# Designing a nanobody against a Streptomyces cold-shock protein

The target was a cold-shock protein from Streptomyces.

Target sequence: MPNGIVKWFDSGRGVGVIAQDGAGREVVAYWSAIQGDQDRRLIEGERVLFNVTQDAAGIRADNIHRLPAG

Starting nanobody, numbered sequentially along the chain: QVQLVESGGGSVQAGGSLRLSCAASGSLSSRKFLGWFRQAPGKEREGVAALLVVADVTYYADSVKGRFTVSLDNAKNTVYLQMNSLKPEDTALYYCAATDRYLKEQLDPSKYDYWGQGTQVTVSA

Predicted complex (target, then binder):
């Protein structure tokens, strides 16, 4: 699974961007793709694991897991 | 490169409406952000509206919220700015802009890469 850092997340609109490790393309992240039973939001600078899904609108992060600091 | 050309500017009385168009030489739907900016004489260029294309999410300056609407027509490869309830303070040269970066500062003109030459909007009292 790709690994990355949250570049920014707009919690009001439920959309943000993840910067993939290893010079991968930046991908859009929707709140609905965030996994877990807590707040479906991301924090700038937070590390995440995710899948990259391509659809007609472009590439996006899917199955997003928030990783603990450290 | 993408070339951007604005049209639809003109003179209108306060309370009136105008729709600006921005035609492009390359696909607008493949861009990350599309934006409208304006510059009044003696003032810095400021962000008016922006569209995160893939998500169809819009951002507006507080001074225009509820009055202006940005949209993209993929079939015509044209981005629009619908301006309603116009005020004399909206008088400015209006620019269309685009970038291939996902922006945190969606209304910051320094973050946009491609620019049109502008279309004048004049709102009289």
């Amino acid at each position: 699974m790709p690994n990355g850092i949250v570049k920014w997340f707009d919690s009001g609109r439920g959309v943000g961007v993840i910067a993939q490790d290893g010079a991968g393309r930046e991908v859009v992240a929707y709140w609905s793709a965030i996994q877990g039973d807590q707040d479906r939001r991301l924090i700038e600078g937070e590390r995440v694991l995710f899948n990259v899904t391509q659809d007609a609108a472009g590439i996006r992060a899917d199955n997003i897991h928030r990783l603990p600091a450290g | 490169q993408v070339q951007l050309v604005e049209s639809g500017g003109g003179s209108v009385q306060a309370g009136g409406s105008l729709r600006l168009s921005c035609a492009a030489s390359g696909s607008l739907s493949s861009r990350k952000f599309l934006g409208w900016f304006r510059q009044a004489p003696g003032k810095e260029r400021e962000g008016v509206a922006a569209l995160l294309v893939v998500a169809d999410v819009t951002y507006y300056a507080d001074s225009v919220k509820g009055r202006f609407t940005v949209s993209l027509d993929n079939a015509k490869n044209t981005v629009y700015l619908q301006m309603n309830s116009l005020k004399p303070e909206d008088t400015a040269l209006y620019y269309c802009a685009a970038t291939d970066r996902y922006l945190k500062e969606q209304l910051d003109p320094s973050k946009y890469d491609y620019w049109g030459q502008g279309t004048q909007v004049t709102v009289s009292a």

All structures and binding effects here are model predictions, and experiments might show otherwise.

## 1. T58Y

Our calculations indicated that T58Y, in the binder's CDR2, was neutral toward complex formation. The starting design had no reliable binding pose, whereas the variant showed a backbone hydrogen bond between Y58 and target R13. That contact brought no evident advantage, and the starting design remained the baseline.

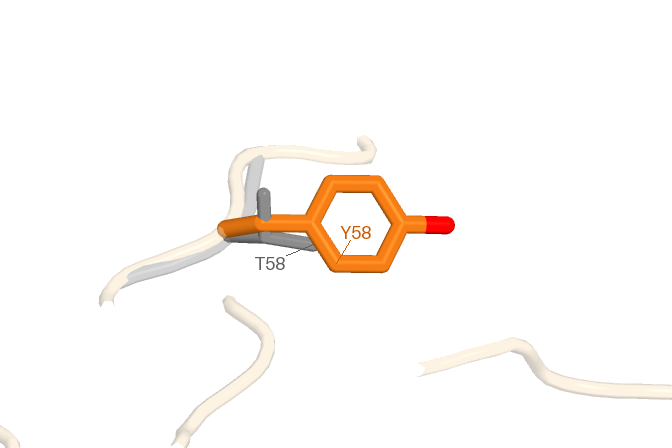
T58Y, with the old side chain gray and the new one orange; target residues, blue in close-ups, are too distant to appear here. Here and below, any dashes link polar atoms that lie close in one sampled model; only those that persist from model to model count as bonds in the text.

## 2. Y59L

The next change was Y59L, also in CDR2, and it lowered predicted affinity relative to the baseline. Leucine removed both an aromatic ring and a hydroxyl, but neither design could be placed reliably on the target, so no contact explained the decline. The change was dropped.

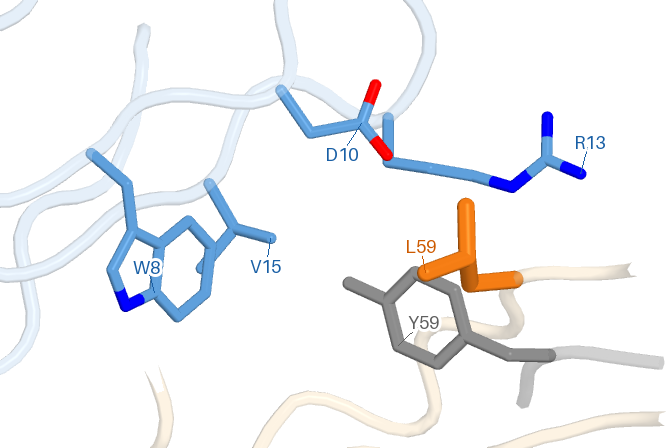
Y59L beside target W8, D10, R13 and V15.

## 3. V54I/Y59I

Modelled binding strength for the V54I/Y59I variant seemed lower than for the baseline. Both CDR2 positions now carried branched aliphatic side chains. The binding mode stayed uncertain, leaving the loss unexplained, and neither change was kept.

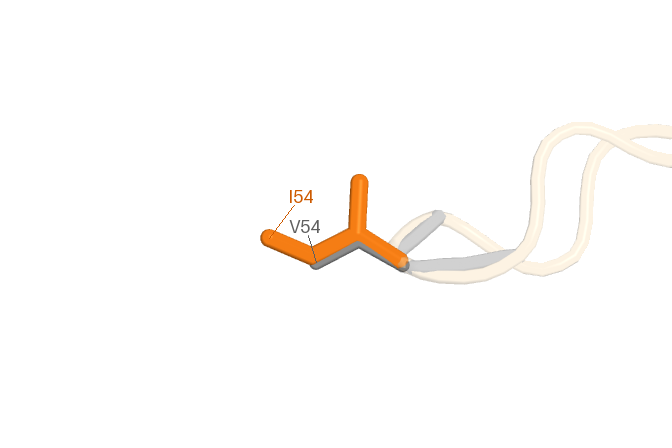
V54I, with the old binder superimposed on the new pose and no target residue near enough to draw.

## 4. A55I/T58A

In silico, A55I/T58A reduced affinity for the target. The pair added hydrophobic bulk at one CDR2 position and removed a hydroxyl at another. With no dependable pose to show which mattered, both were set aside.

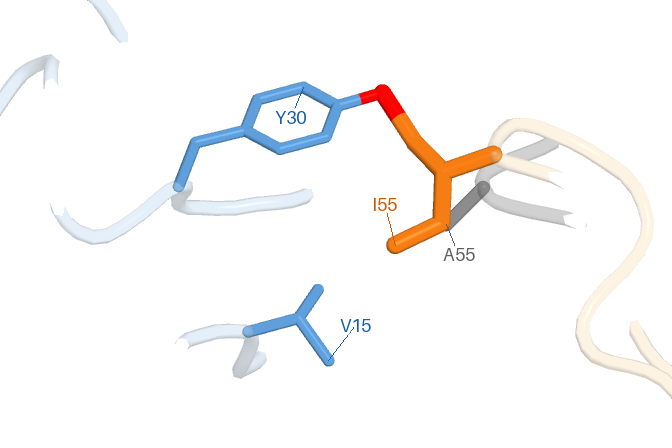
A55I with target V15 and Y30.

## 5. V57Q/Y59D

Our calculations indicated that V57Q/Y59D disfavored complex formation. An amide and a carboxylate made CDR2 more polar, but the placement of the binder was too uncertain to tell whether either found a partner. The baseline stood.

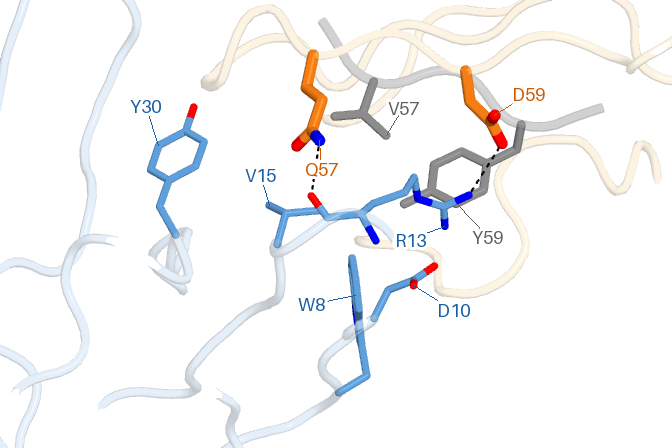
V57Q/Y59D among target W8, D10, R13, V15 and Y30.

## 6. V57I/Y102G

With V57I/Y102G, predicted affinity fell below that of the baseline. One change enlarged a CDR2 side chain, and the other stripped a ring from CDR3. Again no trustworthy contacts were available to interpret, and the pair was discarded.

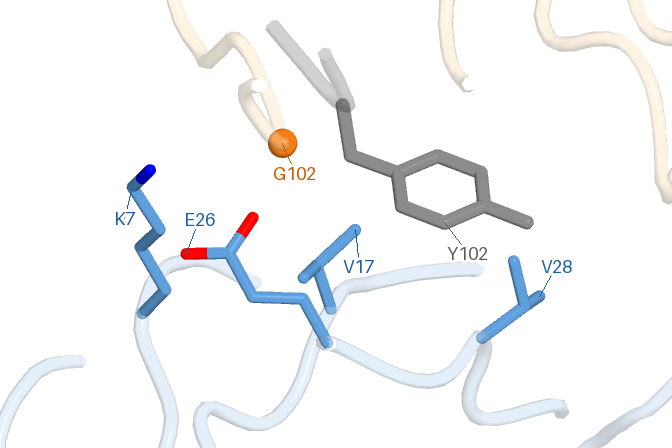
Y102G near target K7, V17, E26 and V28.

## 7. V54M/A55W

Computed binding for the V54M/A55W variant appeared weaker than for the baseline. Larger hydrophobic side chains at these adjacent CDR2 positions did not settle the binder into a clear pose, so the cause remained unknown. Neither was retained.

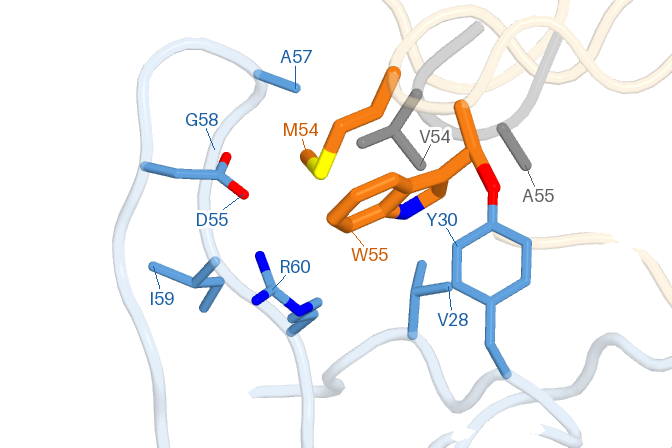
V54M/A55W with target residues including V28, Y30, D55 and R60.

## 8. S30D/V54Y

In silico, S30D/V54Y raised affinity greatly, and the variant became the baseline. A well-defined complex emerged. Binder Y54, in CDR2, lay against target V28, Y30, D55, A57, G58, I59 and R60, and formed hydrogen bonds to D55 and R60. Binder D30, in CDR1, made no consistent contact.

Tyrosine plausibly suited this mixed patch because it offered a broad ring to the nonpolar groups and a hydroxyl to the polar ones. The contacts pointed toward V54Y, although this trial did not separate the two changes.

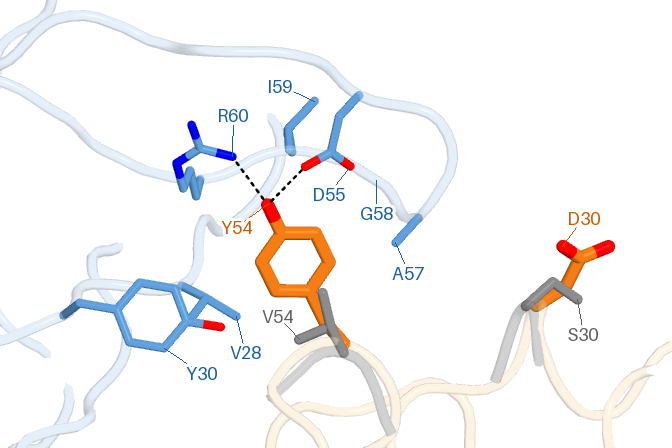
S30D/V54Y with target V28, Y30, D55, A57, G58, I59 and R60.

## 9. Y54V/K104L

Our calculations indicated that Y54V/K104L strongly disfavored complex formation. Valine at binder position 54 touched only target V28 and made no hydrogen bonds. In CDR3, K104 had rested on target W8 and formed a salt bridge with target E44; leucine touched W8 and D10 but could not pair with a charge.

Elsewhere, binder K32 gained a salt bridge to target E26, and binder L52 and Y102 reached W8, while binder A55 left target Y30 and Y102 left V28. The new contacts apparently did not repay the losses, and the baseline was kept.

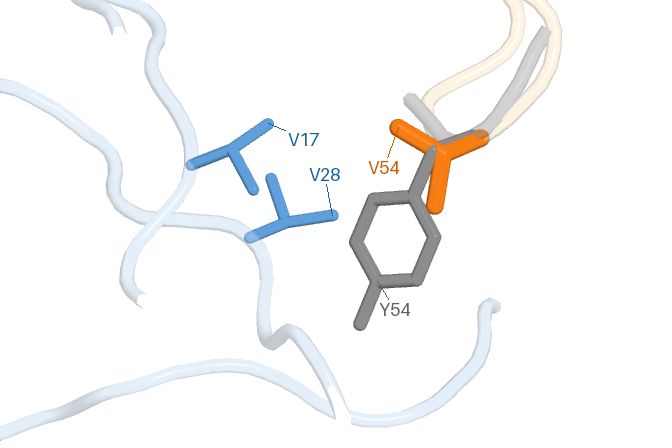
Y54V near target V17 and V28, with the old binder superimposed on the new pose.

## 10. L52F/A55F

The pair L52F/A55F, both in CDR2, raised predicted affinity and was carried forward as the baseline. Binder L52 had touched only target V15, whereas F52 also reached W8 and V28. Binder A55 had touched only target Y30, whereas F55 also covered V15, V28 and A29. Binder Y59 gained a hydrogen bond to target D10, though Y54 gave up target Y30 and I59.

The two rings probably buried more of the nonpolar face of the target's strands, but their individual shares were unresolved.

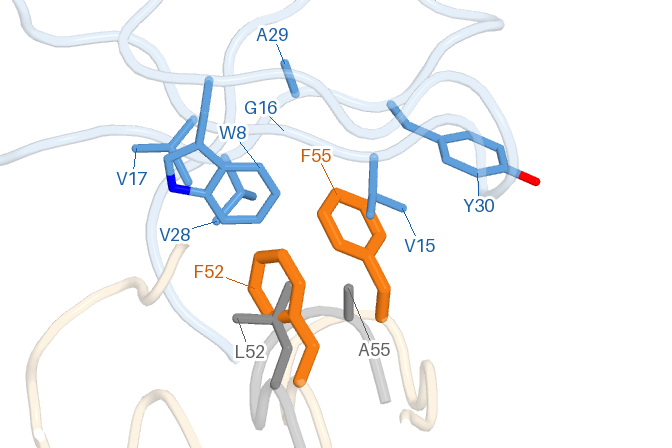
L52F/A55F with target residues including W8, V15, V28, A29 and Y30.

## 11. Y59F

Modelled binding strength for the Y59F variant seemed level with the baseline. Phenylalanine stayed against target R13 but lost the hydrogen bond to target D10, while binder V57 picked up target V15. The hydroxyl therefore appeared dispensable, perhaps because water could satisfy D10 or because the added packing compensated. The baseline kept its tyrosine.

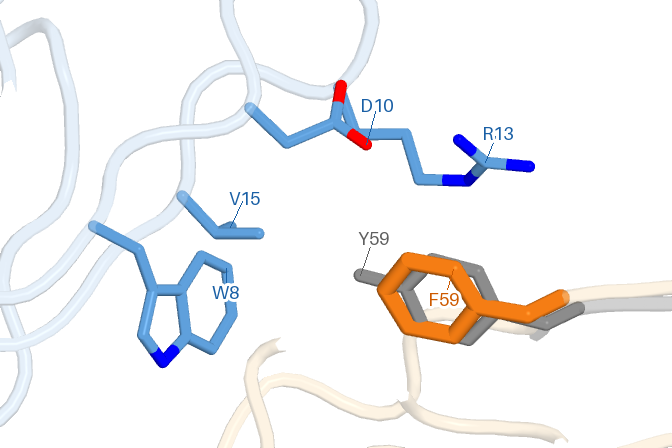
Y59F beside target W8, D10, R13 and V15.

## 12. Y54F/Y59F

In silico, Y54F/Y59F lowered affinity sharply and was not adopted. Binder F54 still met target V28, A57, G58 and R60, but lost its contact with D55 and the hydrogen bonds to D55 and R60. Binder F59 and V57 behaved as in trial 11, and binder F33 gained contact with target W8.

Since Y59F alone had been neutral, the missing hydroxyl at position 54 was the likely cause. The same chemical group evidently had very different value at two sites.

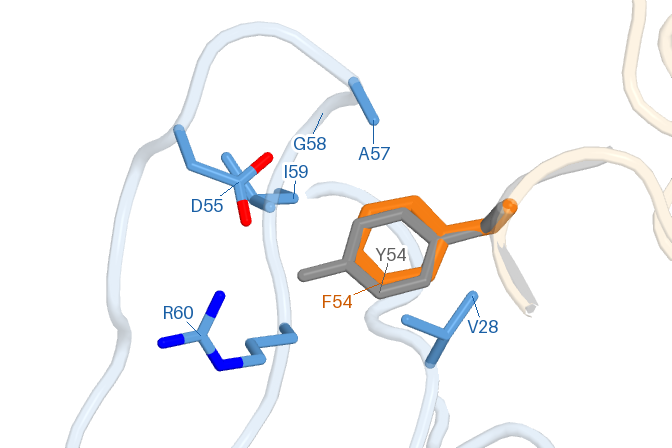
Y54F among target V28, D55, A57, G58, I59 and R60.

## 13. F55G/Q106L

Our calculations indicated that F55G/Q106L heavily disfavored complex formation. Binder F55 had covered target V15, V28, A29 and Y30, while Q106, in CDR3, only grazed target W8. The variant had no reliable pose and was discarded. Trading a well-packed ring for flexible glycine was a plausible cause, but a contribution from Q106L could not be excluded.

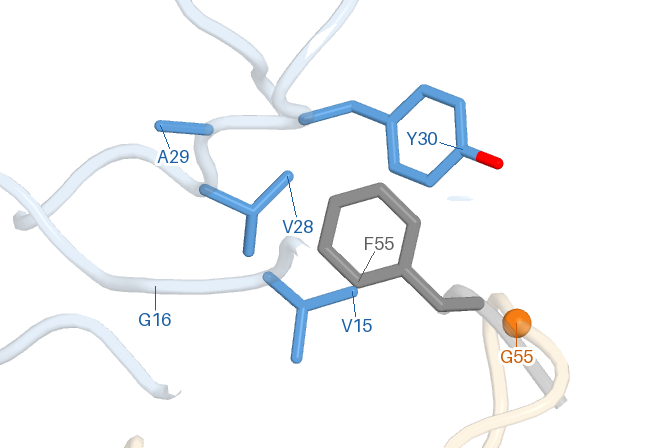
F55G near target V15, V28, A29 and Y30, with the variant superimposed on the earlier pose.

## 14. F52Y/L103M

With F52Y/L103M, predicted affinity dropped far below the baseline, which stayed in place. Binder F52 had sat against target W8, V15 and V28, and L103, in CDR3, had made only glancing contact with W8. Afterward the binder could no longer be positioned with confidence. A hydroxyl at position 52 may have been costly to bury among nonpolar groups, although the methionine was not tested separately.

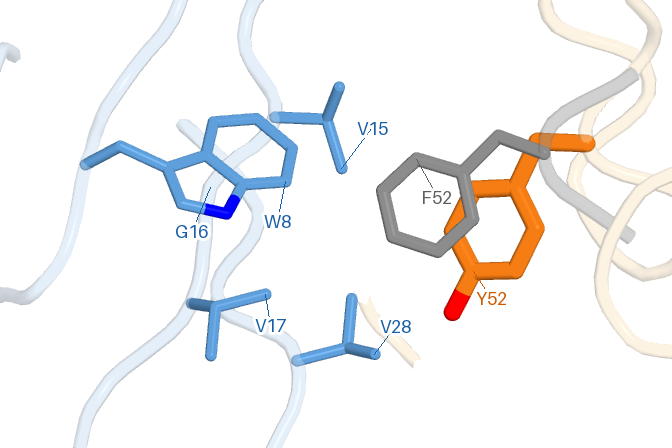
F52Y with target W8, V15, G16, V17 and V28.

## 15. Y59W/Y102V

Computed binding for the Y59W/Y102V variant appeared much weaker than for the baseline. Binder W59 preserved a hydrogen bond to target D10 and contact with R13, and both it and binder V57 reached target V15. Binder Y102 had spanned target V17, E26 and V28, whereas valine touched W8 and V17. Binder F52 also lost target W8, and Y54 no longer packed against target D55.

The shorter residue at 102 may have left surface uncovered, or the bulky indole may have displaced its neighbors. Both changes were dropped.

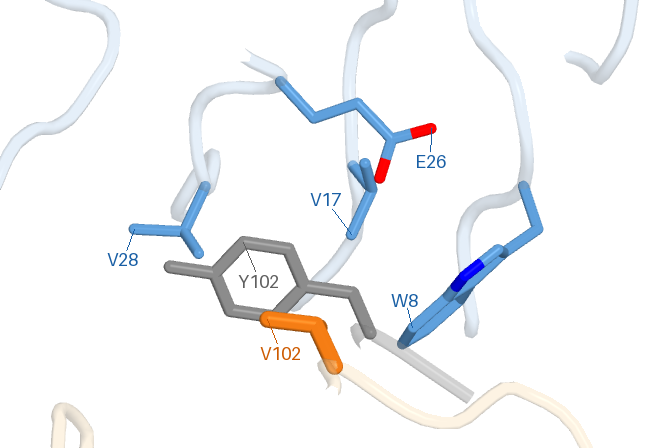
Y102V with target W8, V17, E26 and V28.

## 16. F55W

In silico, F55W caused a large loss of affinity, so phenylalanine stayed. Tryptophan touched the same target residues, V15, V28, A29 and Y30, and the only contact lost was between binder Y102 and target E26. That scarcely explained so large an effect. The site may have accommodated a phenyl ring more comfortably than the wider indole.

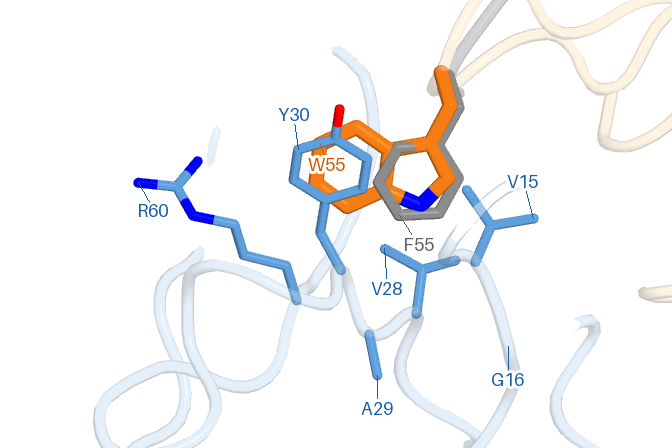
F55W with target residues including V15, V28, A29 and Y30.

## 17. Y54V

Our calculations indicated that Y54V alone strongly disfavored complex formation. Valine retained target V28 and A57 but no longer reached D55, G58 or R60, and binder F55 lost target A29. This single reversion isolated the importance of Y54, which was kept. Together with trial 12, it suggested that the site needed a hydrogen-bonding group held at the far end of a ring.

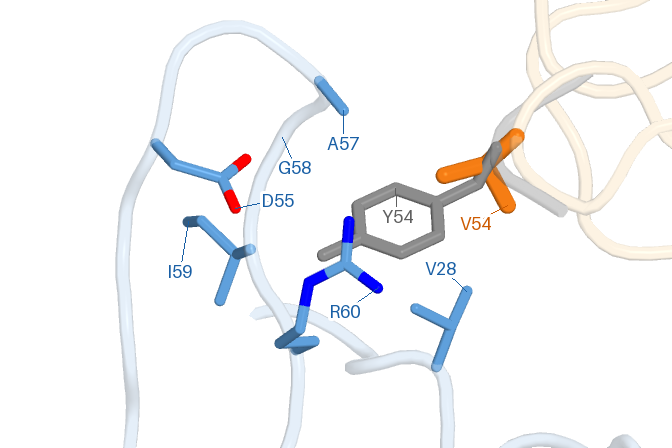
Y54V among target V28, D55, A57, G58, I59 and R60.

## 18. Y102P

The change Y102P lowered predicted affinity steeply relative to the baseline and was rejected. Tyrosine had lain across target V17, E26 and V28, whereas the proline variant had no dependable pose. Proline lacks both the aromatic ring and a backbone NH, and it restricts loop geometry, so lost packing and a distorted CDR3 were both possible causes.

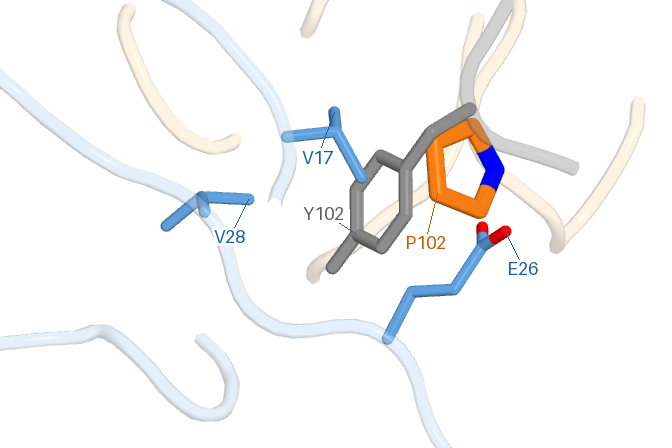
Y102P near target V17, E26 and V28, with the variant superimposed on the earlier pose.

## 19. Q106R

Modelled binding strength for the Q106R variant seemed higher than for the baseline, and the change was adopted. Glutamine had only brushed target W8, whereas arginine packed against it, as did binder F33 from CDR1. The flat, positively charged end of arginine often pairs well with an indole, so a cation–π interaction was a reasonable, though unconfirmed, explanation.

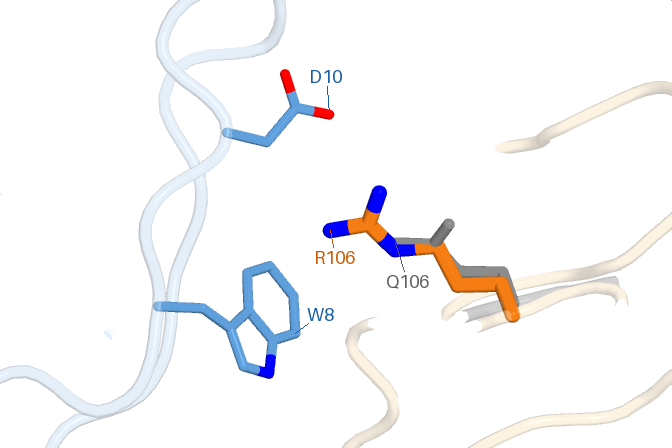
Q106R beside target W8 and D10.

## The final design and the target's preferences

The best design carried S30D/L52F/V54Y/A55F/Q106R. It had a confidently modelled interface and was predicted to bind far better than the starting nanobody.

Final sequence: QVQLVESGGGSVQAGGSLRLSCAASGSLSDRKFLGWFRQAPGKEREGVAALFVYFDVTYYADSVKGRFTVSLDNAKNTVYLQMNSLKPEDTALYYCAATDRYLKERLDPSKYDYWGQGTQVTVSA

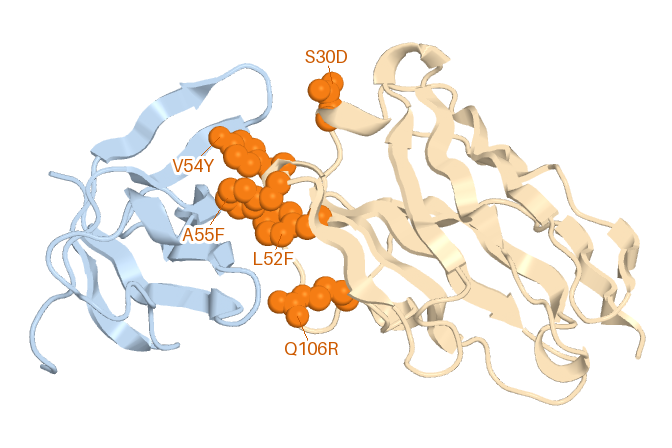
The whole final complex, with the target pale blue, the binder pale orange and side chains that differ from the start as orange spheres.

The predictions favored aromatic side chains from CDR2 and CDR3 spread over the target's strands. The clearest requirement was tyrosine at binder position 54, with its ring against target V28 and hydrogen bonds to target D55 and R60. Phenylalanines at 52 and 55, favored as a pair, covered the surface from target W8 across V15 to Y30. Binder Y102 covered target V17, E26 and V28 and made a backbone hydrogen bond to W8.

Around target W8, the predictions preferred arginine at binder position 106, alongside F33 and K104, the latter also pairing with target E44. Binder V57, T58 and Y59 met target R13, and position 59 accepted phenylalanine as readily as tyrosine.

The single changes to avoid, by these predictions, were valine at 54, tryptophan at 55 and proline at 102. Phenylalanine at 54 very likely belonged with them. Tyrosine at 52, glycine at 55, valine at 102 and leucine at 104 also warranted caution, although each was tested only alongside another change.